A tryptophan sits on a strand in the midst of this binding site, with cysteines, serines and arginines among its neighbours. It belongs to a CENP-V/GFA domain-containing protein from Pseudomonadota, the target for a helical minibinder of 77 residues.

Target sequence: MPMLHGSCLCGGVAYRAEGPVKHASHCYCTMCQKQHGAAAGSYANVASAGFAFERGADLVTEYASSDHGRRGFCSVCGSNLYWRSTQAPDRIAVTLGTLEPEFDGPVEREWHTETKPRWLPA

Starting binder: VSEEYLREFREFLERRLEELRRKGGSGVTEEEYLDAVFDADMEKAMLMEASGEDPAIEEEAKRIKAEIEREMRRLVQ

Modelled complex:
């Protein structure tokens, strides 16, 4: 099983995730735009059983963005680390931008393209 | 959720089911069936996060998961 690693901007939080990546996606919904301050949230779905913090679990704050959605971020630097749902406990979505080394693709799925920002290139 | 996204969700799930059916007599493992179920749960959850609860999405997910489980039981027999 390939092993993925990730960390936040300040380095205080690090995680591992056992591959393979099940699916990778960009979500353009307005919730992801607000959370990330960006055009999208970008995620790789992995098995929850293979996900663990290697460092700094106590620095992670988890925000309940909906009845079932939970969004984890570093309380020190604000890096968004993952999204998870209580309705799908066997998967967790880690953010592509926190993966080390860089996620080598491809991203196969886009969600909520109806709210894709107009300021992005066509 | 839009009708377009419901259709895309249904197509995703049906593609996974068809893949399992094609492999059914040639080595689909219980792990592969469970992966398909877990992926369906996650895709549903991701779709509904922004759009909220949607009975049509719930029904499609339930239908496909039941079909996946039925296929697993049949191949184990």
């Amino acid at each position: 099983m390939p092993m993925l690693h990730g960390s936040c901007l300040c380095g205080g939080v690090a995680y591992r995730a056992e591959g393979p990546v099940k699916h990778a996606s960009h979500c353009y919904c307005t919730m992801c735009q607000k959370q990330h301050g960006a055009a999208a949230g970008s995620y790789a779905n992995v098995a929850s059983a293979g996900f663990a913090f290697e460092r700094g679990a106590d620095l992670v704050t988890e925000y309940a963005s909906s009845d079932h959605g939970r969004r984890g971020f570093c309380s020190v630097c604000g890096s968004n680390l993952y999204w998870r749902s209580t309705q799908a406990p066997d998967r967790i979505a880690v953010t592509l931008g926190t993966l080390e080394p860089e996620f080598d693709g491809p991203v196969e799925r886009e969600w909520h393209t109806e709210t894709k920002p107009r300021w992005l290139p066509a | 959720v839009s009708e377009e996204y419901l259709r895309e969700f249904r197509e995703f799930l049906e593609r996974r089911l068809e893949e399992l059916r094609r492999k059914g007599g040639s080595g689909v493992t219980e792990e592969e069936y469970l992966d398909a179920v877990f992926d369906a749960d996650m895709e549903k959850a991701m779709l509904m996060e922004a759009s909220g609860e949607d009975p049509a999405i719930e029904e499609e997910a339930k239908r496909i998961k039941a079909e996946i489980e039925r296929e697993m039981r049949r191949l184990v027999q």

All structures here, and every rise or fall in binding, are computed predictions that no measurement has confirmed.

The binder's second helix makes most of the starting contacts. Its M42, M46 and E49 meet that tryptophan, target W83, while its D35 and D39 form salt bridges with target R91. From the first helix, Y5 reaches the target loop spanning H112 to E114. Each candidate is built on the baseline, the best design so far, and compared with it.

The first candidate combines D41P and E49L, and predicted affinity is far lower. In the baseline, binder D41 rests against target A88, while E49 hydrogen-bonds to target S65, S66 and W83 and pairs with R71. The candidate has no reliable placement on the target. Leucine cannot make those polar bonds and proline tends to disrupt helices, so either could be responsible.

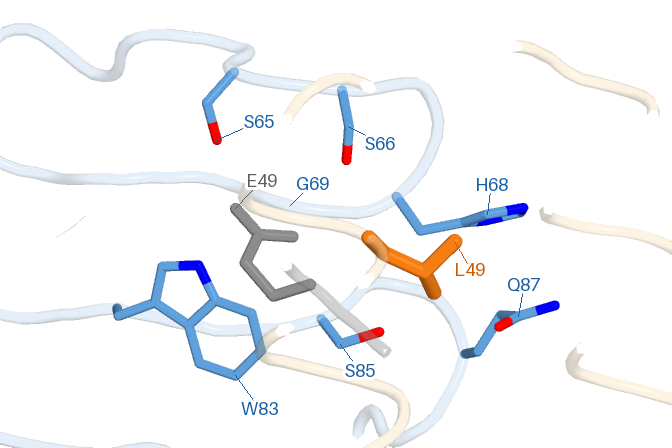
E49L near target S65, S66 and W83, with the old side chain gray, the new one orange and target residues blue. Each close-up shows one of several predicted models, with close polar atoms joined by dashes; only those that persist from model to model count as bonds in the text.

Together, Y5Q, D39W, D41V and E49F are expected to reduce affinity sharply. Again the model finds no dependable binding arrangement. The replacements remove the acids that pair with target R91 and R71, along with the tyrosine that bonds to target T113 and E114, and their effects cannot be separated.

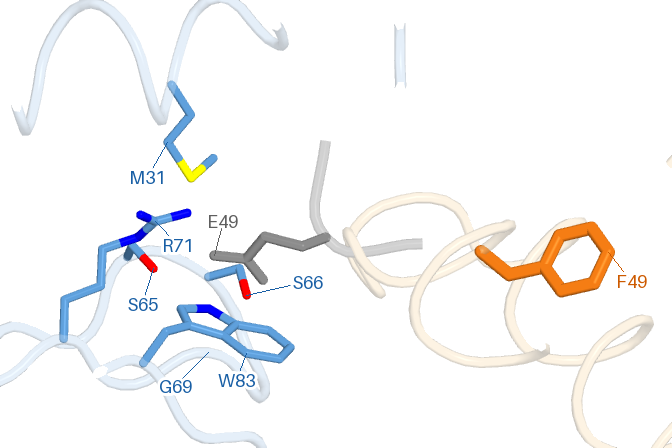
E49F laid onto the earlier pose, beside target S65, S66, R71 and W83.

M46T leaves predicted affinity about where it was, so methionine stays. The smaller threonine still touches target W83 and also meets W111, while binder L47 loses its backbone hydrogen bond to target H112. Methionine itself seems to offer nothing special here.

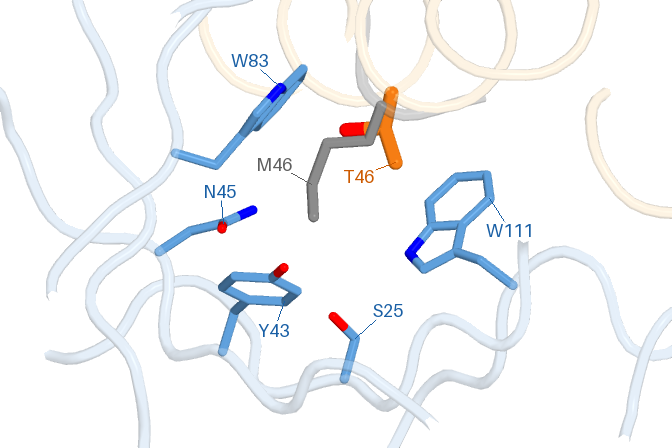
M46T among target Y43, N45, W83 and W111.

Y5R performs much like the baseline in silico and is not kept. Arginine trades the tyrosine's hydrogen bonds with target T113 and E114 for one with H112 and a salt bridge to E114, apparently an even exchange.

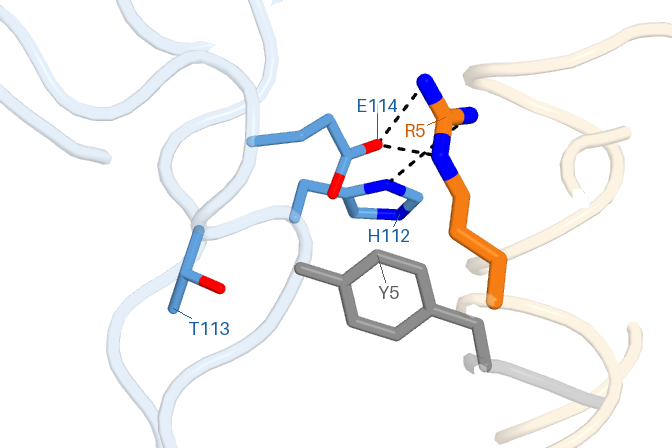
Y5R beside target H112, T113 and E114.

E53L, in the loop after the second helix, is expected to enhance affinity and becomes the baseline. The glutamate only grazes target H68 and Q87, whereas leucine lies against D67. Removing a negative charge near that aspartate may help, although contacts also shift elsewhere, with binder M46 gaining target W111 and binder F12 losing target R109.

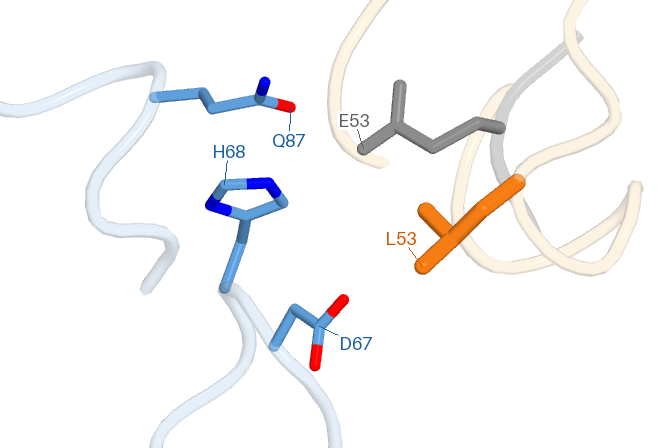
E53L near target D67, H68 and Q87.

With E4A, the modelled interface is essentially unchanged, and the baseline stands. Neither side chain at this first-helix position makes lasting contact with the target.

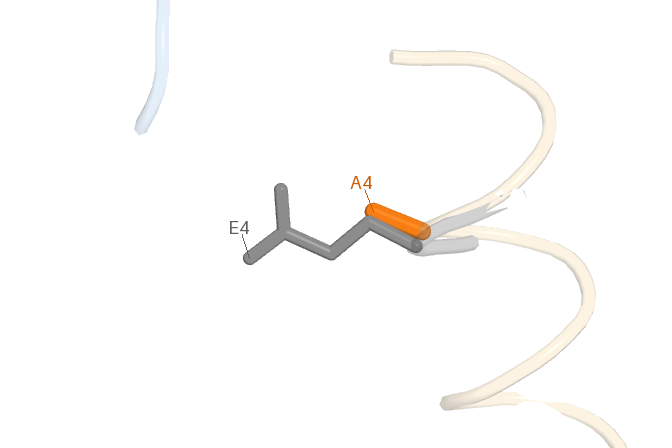
E4A, with no target residue close enough to draw.

A candidate carrying E4A, R15W, F38H and L53E outperforms the baseline in silico, and all four replacements are carried forward. Binder R15 sat near target R109, positive against positive; tryptophan instead lies against R109 and H23. Binder H38 gives up the phenylalanine's contact with target R91 but hydrogen-bonds to D90. Meanwhile, binder E8 engages target W111 and H112.

Swapping repulsion for aromatic packing is a plausible explanation, though no replacement is isolated. Notice that position 53 returns to glutamate, close to target D67, so a favorable group can include the reversal of an earlier gain.

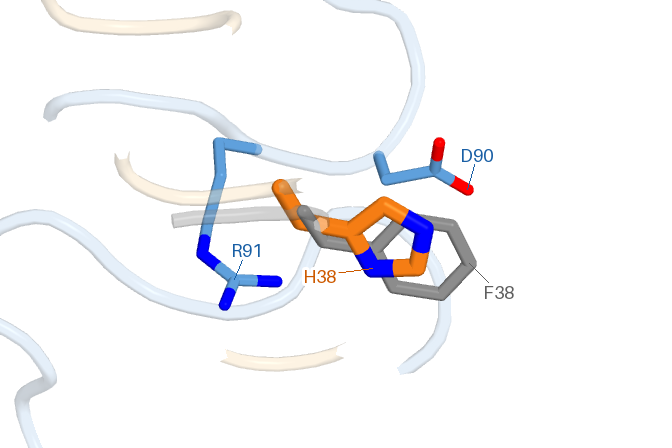
F38H beside target D90 and R91.

E49Y is predicted to destabilize the complex. Tyrosine keeps the packing against target M31, S66 and W83 and hydrogen-bonds to S65 and R71, but the salt bridge and the bonds to S66 and W83 disappear. This suggests that a neutral polar group cannot fully stand in for the carboxylate.

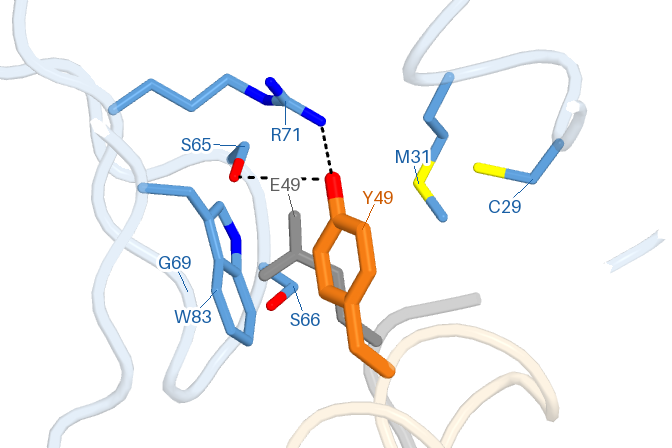
E49Y among target M31, S65, S66, R71 and W83.

With Y5E, M42D, A45V and E49Q, the modelled interface deteriorates severely, and the binder shifts position. Binder M42 had nestled against target W83, A88, I92 and A93; aspartate leaves that largely nonpolar patch and pairs with R91. Binder Q49 bonds to target Y43 in place of the serines and R71, V45 meets target W83 and R91, and E5 puts a like charge near target E114. Lost hydrophobic packing and lost polar anchoring may both contribute.

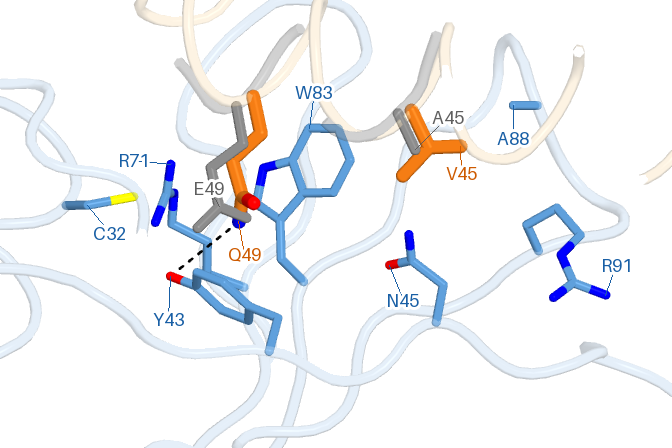
E49Q and A45V near target Y43, W83 and R91, with the old binder laid onto the new pose.

The combination of A4I, E8Q, A45R and E49A underperforms badly in silico, yielding no trustworthy pose from which to read new contacts. Alanine is too short and nonpolar to reproduce the bonds of binder E49, but neutralizing E8 or placing a bulky arginine at 45 could also matter.

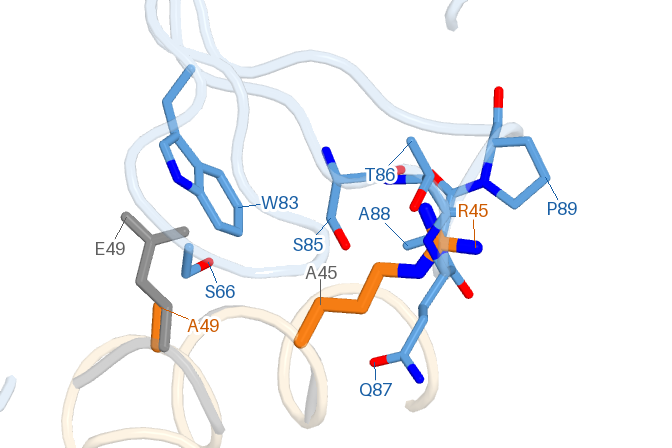
E49A and A45R laid onto the earlier pose, near target S66, W83, S85 and A88.

For V1R, Y5H, D39E and E58Y, predicted affinity is much lower. Binder E39 keeps the salt bridge to target R91 while its hydrogen bond moves from target H23 to N45. Binder R1 and H5 both contact target E114, and Y58, on the third helix, has no lasting partner. Binder H38 loses its bond to target D90, but these mixed changes do not explain so large a drop.

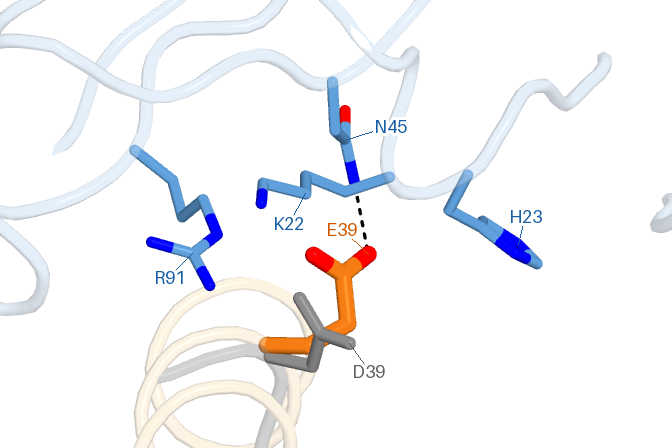
D39E among target K22, H23, N45 and R91.

E49H on its own is expected to reduce affinity. Histidine still lies against target M31 and W83, yet makes none of the glutamate's hydrogen bonds and no salt bridge to R71. As with tyrosine, occupying the space appears to be insufficient.

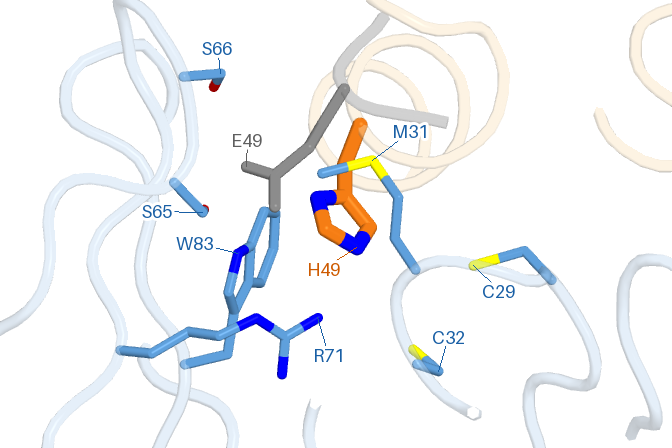
E49H among target M31, S65, S66, R71 and W83.

Pairing R16K with M46W is predicted to stabilize the complex, and both enter the baseline. Where methionine touched only target W83, binder W46 reaches target C27, C32, Y43, W83 and W111. Its broad ring probably fills a hydrophobic pocket that methionine and threonine both leave partly empty. Binder position 16 merely brushes target H23 before and K22 after, making the tryptophan the likelier contributor, although it is not tested alone.

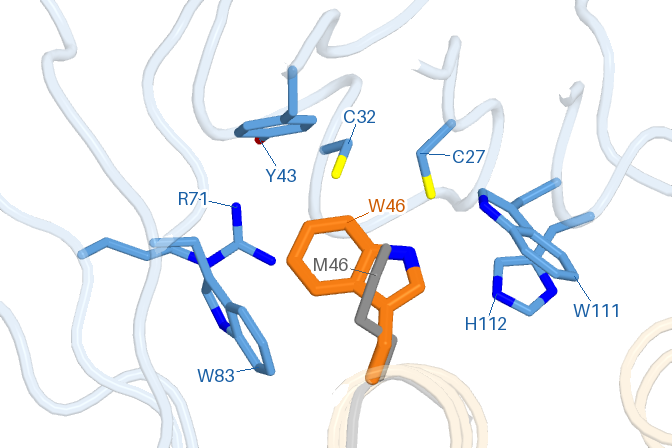
M46W among target C27, C32, Y43, W83 and W111.

E8R underperforms this baseline in silico. Arginine stays against target W111, but exchanges hydrogen bonds with H112 and the T113 backbone for one with the E110 backbone. Binder E43 also loses its bonds to target H23 and N45. The target loop seems better served by glutamate, which accepts hydrogen bonds, than by a donor.

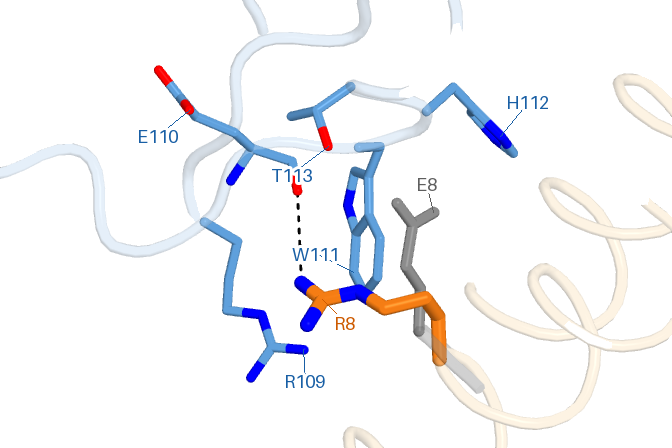
E8R beside target E110, W111, H112 and T113.

Predicted affinity falls steeply with E8T, H38M, A45Y and E53R. The short threonine retains target W111 but loses the loop hydrogen bonds, and methionine touches target D90 and R91 without the histidine's bond. Binder Y45 meets target Q87, while R53 scarcely reaches target D67. Binder M42 and W46 also lose some packing, so the cost may be spread across the interface.

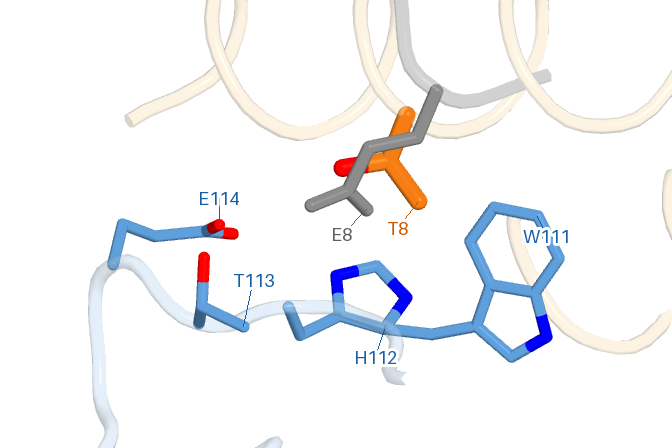
E8T beside target W111, H112 and T113.

The modelled interface deteriorates with F12W and M42I. Binder W12 has the same partners as phenylalanine: target H23, R109 and W111. Its neighbour W15, however, loses target E108 and R109, and the branched I42 no longer reaches target A88 or A93. Crowding on the first helix and shorter reach on the second are both possible causes.

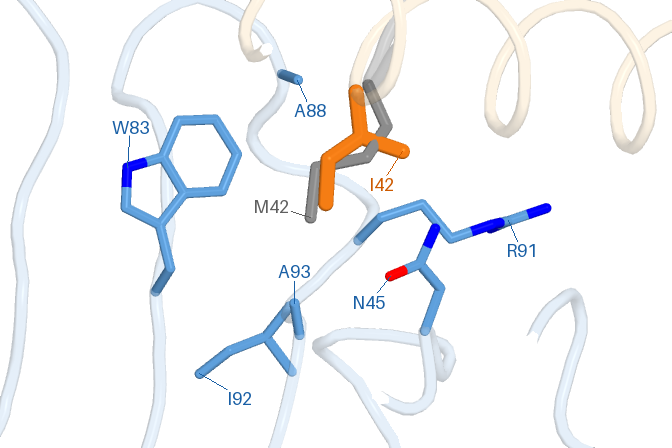
M42I among target N45, W83, A88, R91, I92 and A93.

E49I with E53N is predicted to destabilize the complex greatly. Isoleucine retains only the contact with target W83, and asparagine has no steady partner. Any relief from removing the charge near target D67 is presumably outweighed by losing the polar network around binder position 49.

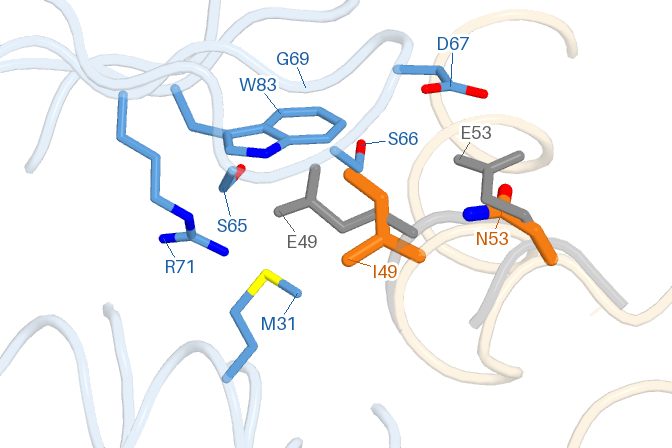
E49I and E53N near target S65, S66, D67, R71 and W83.

The best design overall is therefore the baseline established by R16K and M46W. It differs from the start by E4A, R15W, R16K, F38H and M46W, and its predicted affinity is far higher, with a confidently modelled interface.

Final binder: VSEAYLREFREFLEWKLEELRRKGGSGVTEEEYLDAVHDADMEKAWLMEASGEDPAIEEEAKRIKAEIEREMRRLVQ

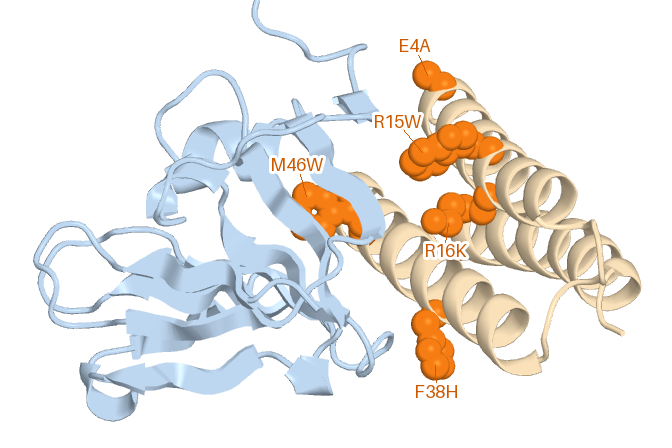
The whole final complex, with the target pale blue, the binder pale orange and side chains that differ from the start as orange spheres.

For this target, the predictions favor a helix that surrounds W83 with complementary side chains. At binder position 49, that means glutamate, bonding to target S65, S66, R71 and W83. At 46, a large aromatic appears to suit the pocket of cysteines and aromatic rings, and at 42, a long, flexible methionine spans the patch around target A88 and A93. Acids at binder 35 and 39 pair with target R91, and histidine at 38 bonds to target D90. On the first helix, the models favor glutamate at 8 for the target's H112 loop, with phenylalanine at 12 and tryptophan at 15 against target H23 and R109.

The clearest thing to avoid is replacing binder E49, since every candidate that does so has lower predicted affinity. The predictions also argue against reversing the charge at position 8 and, less certainly because other replacements came with them, against shorter or charged side chains at 42.